# Reading a nanobody interface on a PaaI family thioesterase

The target was a PaaI family thioesterase from Actinomycetes, possibly one domain of a longer protein. Enzymes of this family cut thioester bonds. The binder was a nanobody, a single antibody domain that usually meets its target through three loops, CDR1, CDR2 and CDR3.

Target sequence: MSGFIDHIGIDGSGEHQTLRTDERHRNASGGVQGGVIATLMDTAMGRAVSEGLDEGRVAMTLQLSISYLNRAEVGDVLTGIGRVRKRSKEITFVDADVVNQDGVEVAHGTATFTSTQPR

Starting binder sequence: QVQLVESGGGLVQAGGSLRLSCAASGFTISNSLAYWYRQAPGKEREWVAAIGIKPPTTRYADSVKGRFTISRDNAKNTVYLQMNSLKPEDTAVYYCNVIRGGRGEPAQDYWGQGTQVTVSA

Folding the sequences together gives this model.
Amino acid sequence: MSGFIDHIGIDGSGEHQTLRTDERHRNASGGVQGGVIATLMDTAMGRAVSEGLDEGRVAMTLQLSISYLNRAEVGDVLTGIGRVRKRSKEITFVDADVVNQDGVEVAHGTATFTSTQPR
Amino acid sequence: QVQLVESGGGLVQAGGSLRLSCAASGFTISNSLAYWYRQAPGKEREWVAAIGIKPPTTRYADSVKGRFTISRDNAKNTVYLQMNSLKPEDTAVYYCNVIRGGRGEPAQDYWGQGTQVTVSA
């Protein structure tokens, strides 16, 4: 069964989350929709948080803030790179960048995550 | 052939300073995001610092903010990490990481081999 990540087309098989953008991702002004970039970023952050979690726990986003720094064009290959800034008992603070195929920083974000056991 | 070579590590007393260098060859570092990571024995690799392209915005892990400075010298094709007020907990192998895209390909990681930093009490 495909989820939203698969529907968007985010590929998590490599070291980082990636997205080859196409017409599905186009916004009204012709560039890549900001929500697509946000989804890639959130997924990359969640992966970074999850790599440090005890077995059986899953990462959950509490807050996400994004600065869109450079335009992404349809056809760009985007990479989401999440980094844990700090882990505390209940909250993990995370940074992330989204870059294009030329290494241009499309967006930077900060977030807070918590963890829970899946039911 | 893309290559990153770290240098500048060594043994230093607490309170001291070191400057790490990451020299790139086979590509131009000016259009790349650059990061420093570190890994202490028995611990997971952790992010330390990042520098953007233009503007070259710098970002730091909380544990090093105010003590470490990342910079890039495009003319020398090199990224630096200036480490001041070093503490024993800064002891680790430090890795340079660069994210560079290829034409029509996803951005790819490039990693150096690492340089050891040891901070004695």

Both chains are numbered sequentially from their first residue, so the nanobody numbers do not follow an antibody scheme.

The site considered here was a patch of strands edged by loops. The strands offered Thr18, Arg20, Val77, Thr79, Ile81, Arg83, Arg87, Asp97, Val99 and His108, a mixture of small, greasy and charged side chains. The loops added Glu15, His16, Asn100, Gln101, Gly103, Val104 and Glu105. Acidic groups were prominent, but so were arginines and exposed nonpolar surface.

Structures and outcomes alike were computed, and no binding was measured. The starting design had no dependable predicted placement on the target, so its contacts could not be listed. Each trial was compared with the best design so far, called the reference.

## Trial 1: Gly102 to Tyr, Pro106 to Gln

Both mutations lay in CDR3 of the binder. Together they were computed to be unfavorable, and the starting design remained the reference. Tyrosine put a large aromatic ring where there had been no side chain, while glutamine replaced a compact nonpolar residue with a longer polar one. Neither version had a reliable pose, so the contacts cannot explain the result.

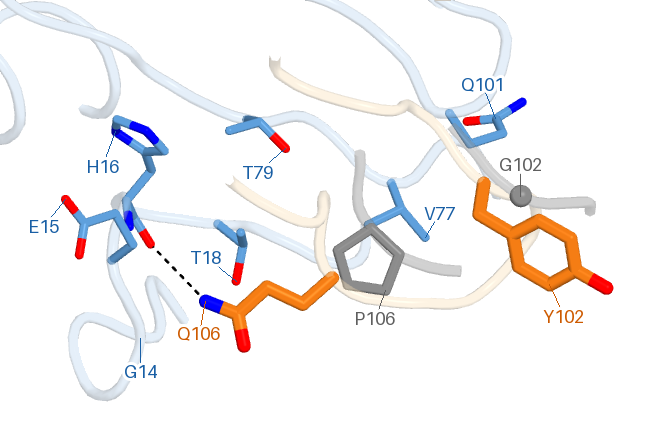
Gly102 to Tyr and Pro106 to Gln, with the old side chains in gray, the new ones in orange and target residues including His16, Thr18, Val77 and Gln101 in blue. Each close-up shows one of several predicted models, with close polar atoms joined by dashes; the text counts only contacts that most of the models share.

## Trial 2: Ala107 to Thr, Asp109 to Asn

These CDR3 mutations were expected to hurt, and the reference was unchanged. Threonine was larger than alanine and added a hydroxyl group; asparagine kept roughly the size of aspartate but lost its negative charge. The pose was uncertain before and after, leaving no trustworthy contact to credit or blame.

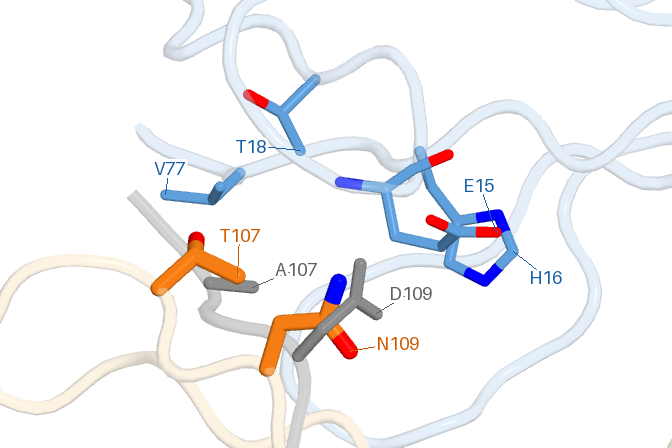
Ala107 to Thr and Asp109 to Asn near target residues Glu15, His16, Thr18 and Val77, with the old binder laid onto the new pose.

## Trial 3: Gly101 to Tyr, Asp109 to Arg

A second pair in CDR3 was also computed to be unfavorable, so the starting design was kept. Tyr101 was far bulkier than glycine, and Arg109 reversed the charge of aspartate. An arginine might be expected to suit an acidic residue such as the target's Glu15, yet no confident placement showed whether the two met. The cause stayed open.

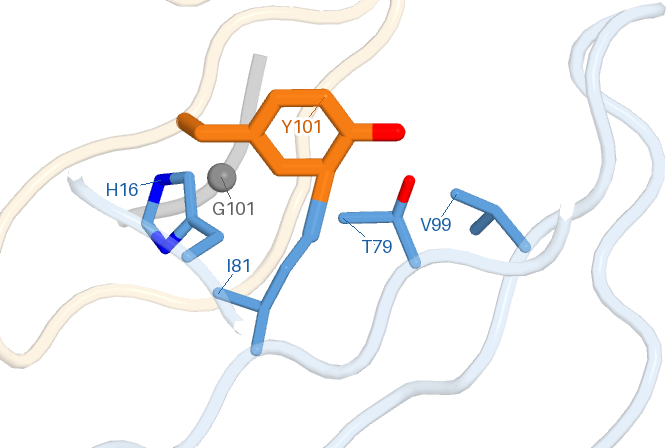
Gly101 to Tyr near target residues His16, Thr79, Ile81 and Val99, with the old binder laid onto the new pose.

## Trial 4: Tyr35 to Asp, Ile99 to Ser

Here one mutation fell in CDR1 and the other at the start of CDR3. The combination was expected to hurt and was not carried forward. Both replaced a sizeable, largely nonpolar side chain with a smaller polar one, and Asp35 also brought a negative charge. A loss of greasy surface may have contributed, but no reliable contacts were available to test that idea.

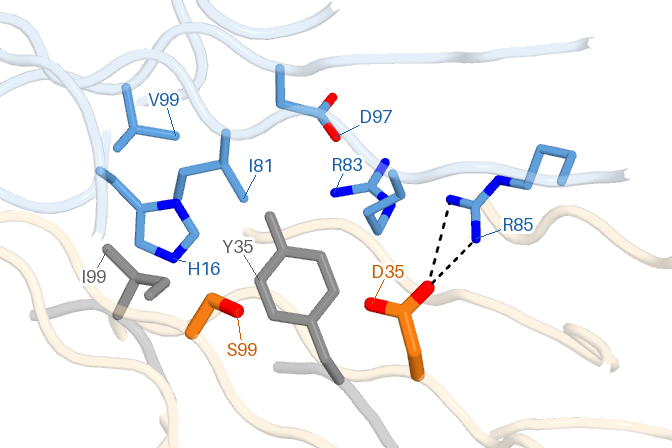
Tyr35 to Asp and Ile99 to Ser, drawn with target residues including His16, Ile81, Arg83, Asp97 and Val99.

## Trial 5: Gly104 to Ile, Glu105 to Val

For these neighbors in CDR3, the computed effect was unfavorable, and the reference stood. Isoleucine added a branched nonpolar side chain at a glycine, and valine removed the negative charge of the binder's Glu105. The loop became greasier, but without a settled pose nothing showed where that surface went.

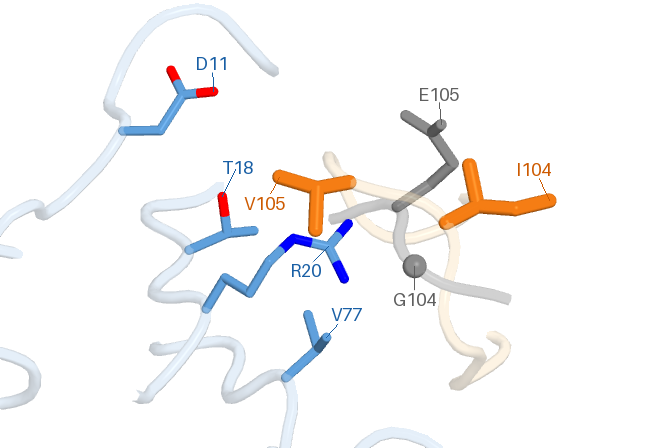
Gly104 to Ile and Glu105 to Val near target residues Asp11, Thr18, Arg20 and Val77, with the old binder laid onto the new pose.

## Trial 6: Arg100 to Leu, Gly101 to Asp, Glu105 to Arg

Three CDR3 mutations were made at once, and the set was expected to hurt. The starting design stayed in place. Position 100 lost a positive charge, position 101 gained a negative one, and position 105 switched from negative to positive. The charge pattern of the loop was therefore rearranged, though the uncertain models did not reveal which change mattered.

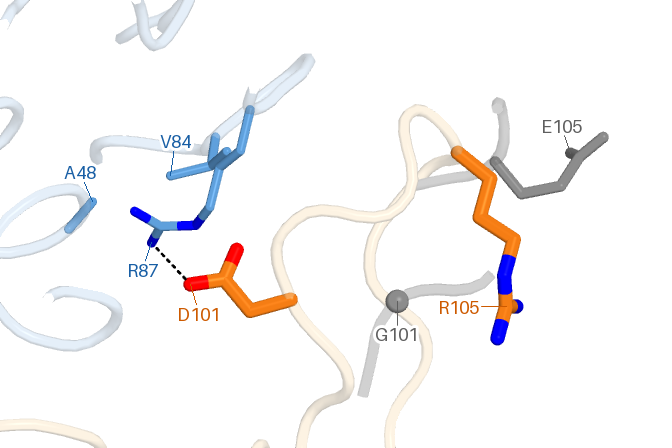
Gly101 to Asp and Glu105 to Arg near target residues Ala48, Val84 and Arg87, with the old binder laid onto the new pose.

## Trial 7: Leu33 to Ser, Gly102 to Met

This trial joined a CDR1 mutation to one in CDR3. It was computed to be unfavorable, leaving the reference as before. Serine was smaller and more polar than leucine, whereas methionine gave position 102 a long nonpolar side chain. Greasy surface was removed at one site and added at the other, and no confident contacts separated the two effects.

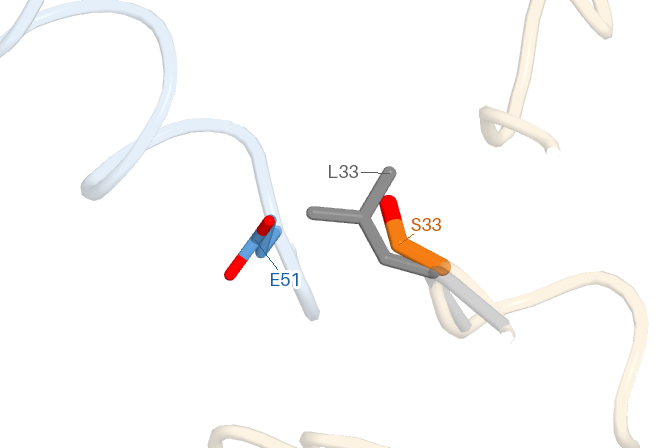
Leu33 to Ser near target residue Glu51, with the old binder laid onto the new pose.

## Trial 8: Arg59 to Asn, Ala107 to Asn

With one mutation in CDR2 and one in CDR3, this design was expected to hurt and was set aside. Asn59 was shorter than arginine and carried no charge; Asn107 was larger and more polar than alanine. Losing the positive charge could have mattered near an acidic patch, but neither pose was dependable enough to show it.

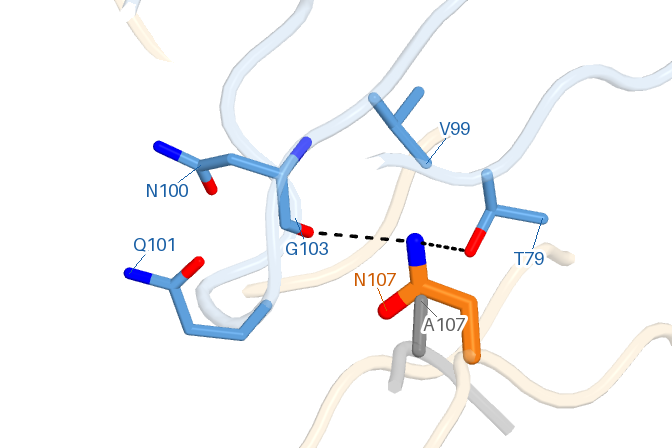
Ala107 to Asn, drawn with target residues Thr79, Val99, Asn100, Gln101 and Gly103.

## Trial 9: Asn31 to Gln, Arg59 to Trp, Pro106 to Gln

One mutation was made in each CDR. The outcome was computed to be unfavorable, so none was retained. Gln31 was a slightly longer relative of asparagine, Trp59 exchanged a charge for a broad aromatic surface, and Gln106 repeated a mutation from trial 1 with different companions. Again, the contacts could not say which of them counted.

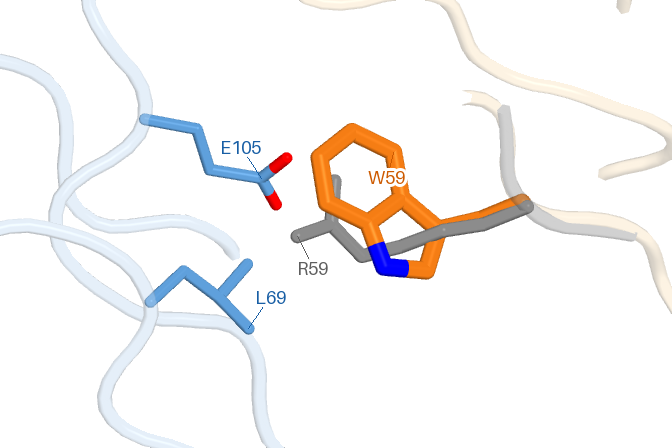
Arg59 to Trp near target residues Leu69 and Glu105, with the old binder laid onto the new pose.

## Trial 10: Gly52 to Phe, Gly101 to Val

A glycine in CDR2 and another in CDR3 each received a nonpolar side chain. The pair was computed to be strongly favorable, and this design became the reference. A confident pose now appeared. In it, Phe52 lay against the target's Asp97, Val99 and Glu105, while Val101 made only light contact with Thr79, Val99, Asn100, Gln101 and Gly103. The new nonpolar surface probably helped to anchor the binder. Phe52 had the fuller contacts, but the two mutations were not tested apart.

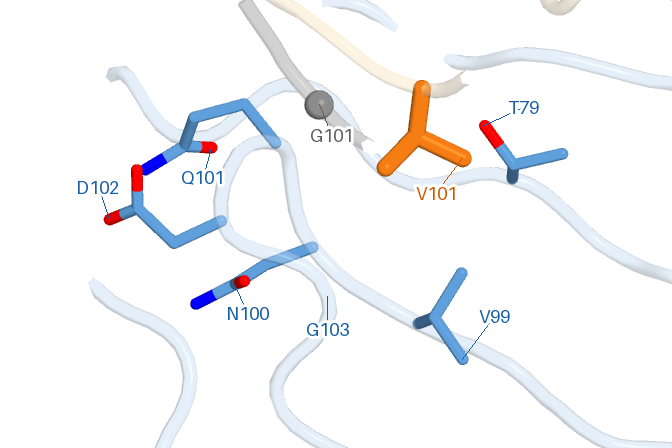
Gly101 to Val near target residues Thr79, Val99, Asn100, Gln101 and Gly103.

## Trial 11: Thr57 to Ser, Asp109 to Glu

These conservative mutations, in CDR2 and CDR3, were computed to be neutral, and the reference kept Thr57 and Asp109. Thr57 had only grazed the target's Glu105; Ser57 formed a hydrogen bond to it. Asp109 had bonded to His16 and rested against Glu15 and His16, despite the like charge of Glu15. Glu109 kept the bond to His16 and gained one from its own backbone to Glu15, but its side chain still sat near that like charge. The modest rearrangements may have offset one another.

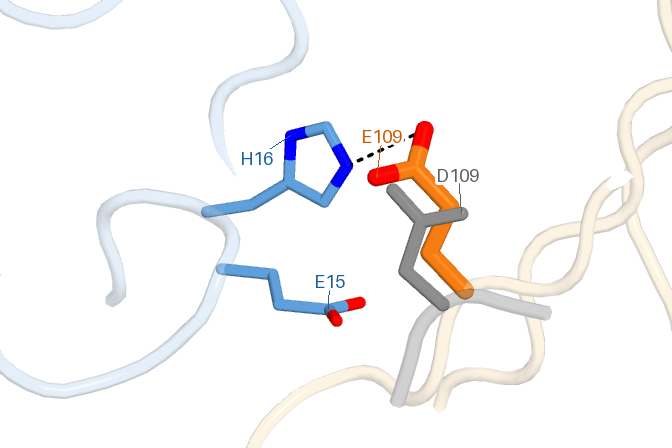
Asp109 to Glu near target residues Glu15 and His16.

## Trial 12: Ile53 to Val, Arg59 to Ser

Both mutations shortened side chains in CDR2. They were expected to hurt and were dropped. Val53 still packed against the target's Gly103, much as Ile53 had. Arg59, however, had formed a salt bridge with Glu105 and covered His108, and Ser59 kept no steady contact. The likely reason is that serine is too short and uncharged to replace arginine, although the trial did not isolate that mutation.

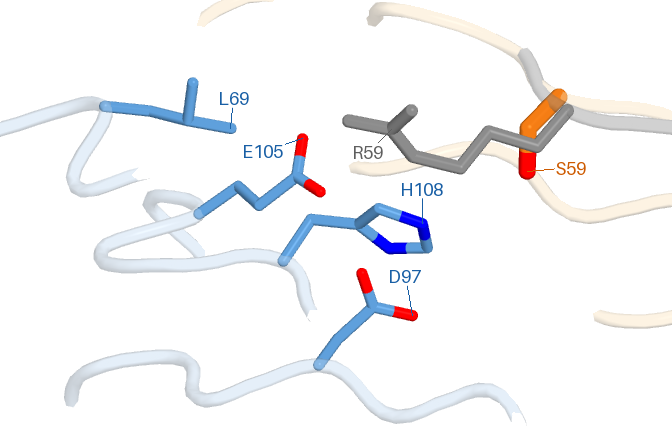
Arg59 to Ser near target residues Leu69, Asp97, Glu105 and His108.

## Trial 13: Phe52 to Tyr, Arg103 to Thr

The next pair, in CDR2 and CDR3, was computed to be unfavorable, so Phe52 and Arg103 remained. Tyr52 gained a hydrogen bond to Asp97 and stayed against Asp97 and Glu105, but lost its packing on Val99. Arg103 had bonded through its backbone to Arg20 and through its side chain to the backbone of Gly75. Thr103 kept only the packing on Gln101. The lost contacts probably outweighed the new bond, with the share of each mutation unresolved.

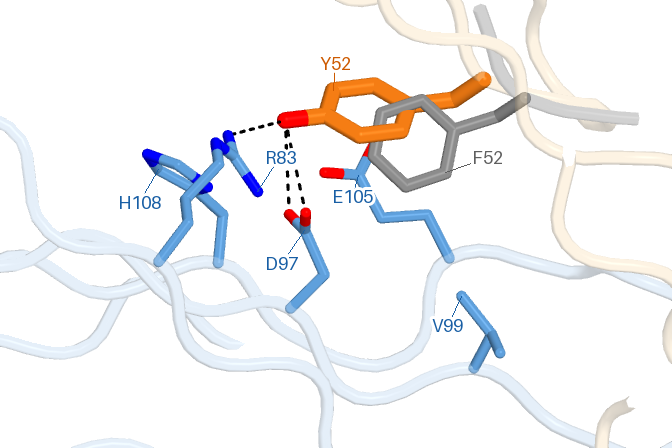
Phe52 to Tyr near target residues Arg83, Asp97, Val99, Glu105 and His108.

## Trial 14: Ala107 to Pro, Asp109 to Glu

This CDR3 pair was expected to help, and it became the new reference. Ala107 had only skimmed Thr18 and Thr79, whereas Pro107 packed firmly against both. Glu109 kept the hydrogen bond to His16 and the awkward closeness to Glu15. Since the same change at 109 was neutral beside Ser57 in trial 11, the larger nonpolar surface of proline is the more likely source of the gain, but this is not proof.

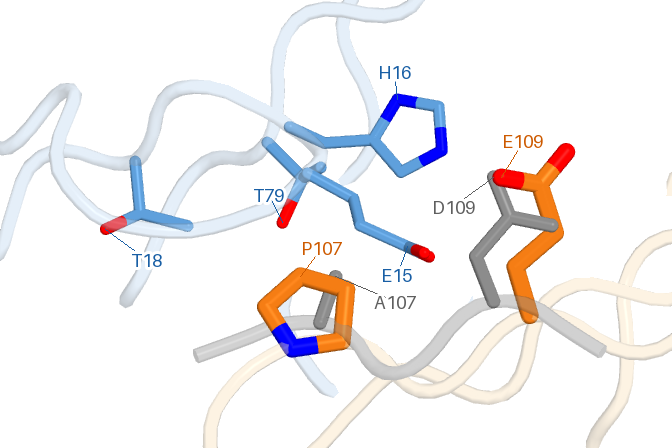
Ala107 to Pro and Asp109 to Glu near target residues Glu15, His16, Thr18 and Thr79.

## Trial 15: Lys54 to Gly, Gly102 to Ser, Gln108 to Lys

One CDR2 mutation and two in CDR3 were computed to be favorable together, and all three were carried forward. Their own contacts did not explain why. Lys54 had packed on Val104, and Gly54 touched nothing steadily; Ser102 made the same faint contact with Val77 and Gln101 as glycine had; position 108 was free of the target before and after. The gains appeared elsewhere: Leu33 now packed on Gly103, and the backbone of Ile53 bonded to that of Gly103. Removing the bulky Lys54 may have allowed this closer fit.

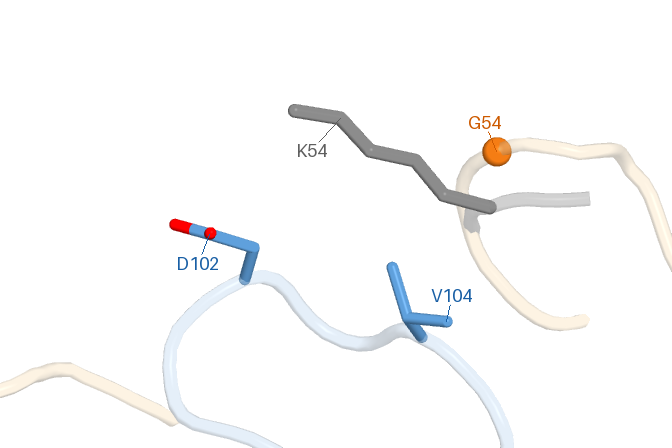
Lys54 to Gly near target residues Asp102 and Val104.

## Trial 16: Phe52 to Trp, Ser102 to Val

These substitutions in CDR2 and CDR3 were computed to be strongly unfavorable, and the reference was retained. Phe52 had packed on Asp97, Val99 and Glu105, and Ser102 had lightly touched Val77 and Gln101. With Trp52 and Val102, no confident pose survived. Tryptophan may have been too large for the space that phenylalanine filled, but the valine was present too.

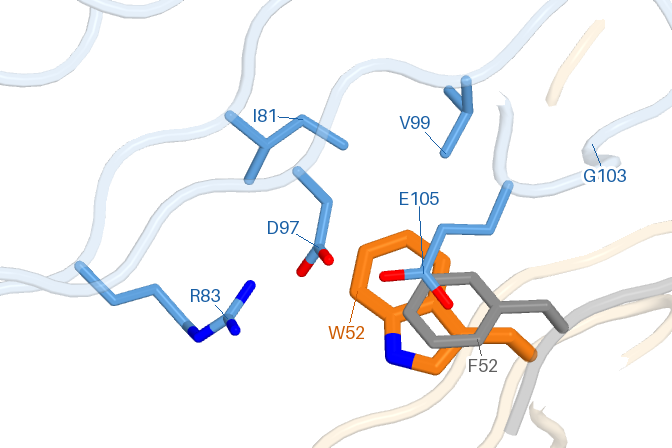
Phe52 to Trp near target residues Ile81, Arg83, Asp97, Val99 and Glu105.

## Trial 17: Leu33 to Tyr, Ile53 to Pro, Ile99 to Val

Three nonpolar positions, one in each CDR, were altered together. The set was expected to hurt badly, and none was kept. In the reference, Leu33 packed on Val99 and Gly103, Ile53 packed on Gly103 and shared a backbone bond with it, and Ile99 covered His16 and Ile81. The new model was too uncertain to show replacements. Each mutation changed the size or shape of a side chain already in contact, which may have spoiled the fit.

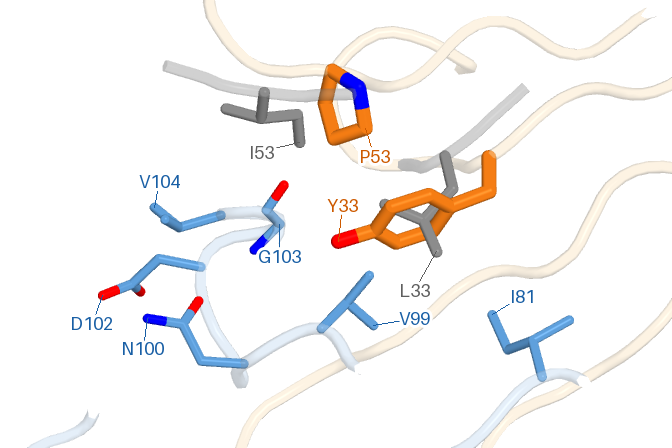
Leu33 to Tyr and Ile53 to Pro near target residues Ile81, Val99, Asn100, Gly103 and Val104.

## Trial 18: Gly54 to Tyr, Arg59 to Leu

Both mutations were in CDR2. Their combined effect was computed to be strongly unfavorable, so Gly54 and Arg59 stayed. Gly54 had made no steady contact, while Arg59 had paired with Glu105 and both bonded to and packed on His108. The confident pose was lost. Uncharged leucine could not maintain the salt bridge, a probable part of the damage, though the bulk of Tyr54 may also have contributed.

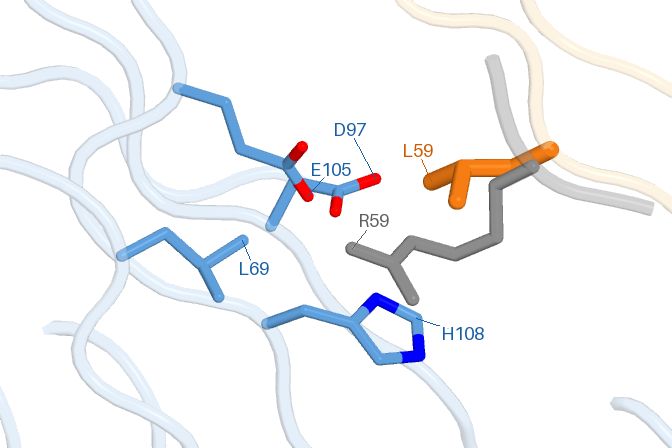
Arg59 to Leu near target residues Leu69, Asp97, Glu105 and His108.

## The overall best design

The best design was the one reached in trial 15. It was computed to be far more favorable than the start, with a confident interface. It differed by Phe52, Gly54, Val101, Ser102, Pro107, Lys108 and Glu109.

Final binder sequence: QVQLVESGGGLVQAGGSLRLSCAASGFTISNSLAYWYRQAPGKEREWVAAIFIGPPTTRYADSVKGRFTISRDNAKNTVYLQMNSLKPEDTAVYYCNVIRVSRGEPPKEYWGQGTQVTVSA

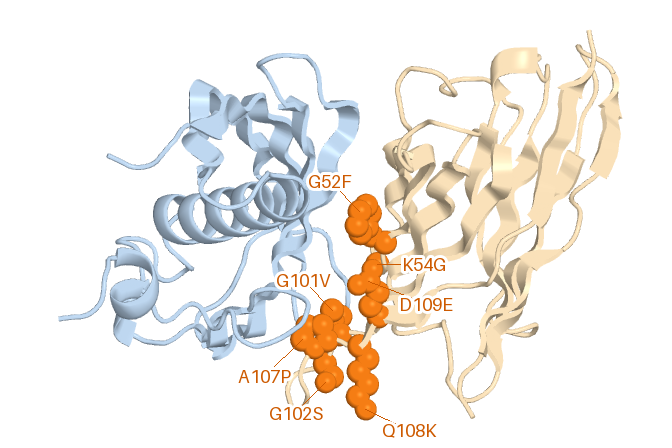
The whole final complex, with the target in pale blue, the binder in pale orange and the side chains that differ from the start as orange spheres.

## What this target wants from a binder

The predictions favored a nonpolar core with charged partners around it. At binder position 52, phenylalanine suited the surface formed by Asp97, Val99 and Glu105; the designs with tyrosine or tryptophan there fared worse, each alongside another mutation. Leu33, Ile53 and Ile99 supported this core against Val99, Gly103, His16 and Ile81. Valine at 53 kept its packing, so the poor result of that trial need not be charged to it.

Position 59 called for a long, positively charged side chain to pair with Glu105 and reach His108. Every design that replaced Arg59 fared worse, though never as a single change. Arg103 was also worth keeping for its bonds to Arg20 and Gly75. In the framework, Glu44 formed a salt bridge with Arg87, and Trp47 packed on Arg83; neither was varied.

In CDR3, compact nonpolar residues were favored at 101 and 107: valine beside Gln101, and proline against His16, Thr18 and Thr79. Small residues seemed to suit 54 and 102, where designs with bulkier replacements did poorly. At 109, an acid could bond to His16, but it remained close to the like-charged Glu15, a weakness that was never resolved.

The predictions therefore advise against removing the charge at 59, enlarging the ring at 52, or crowding position 54. Because mutations were always made in groups, these are well-founded suspicions about single positions, not settled rules.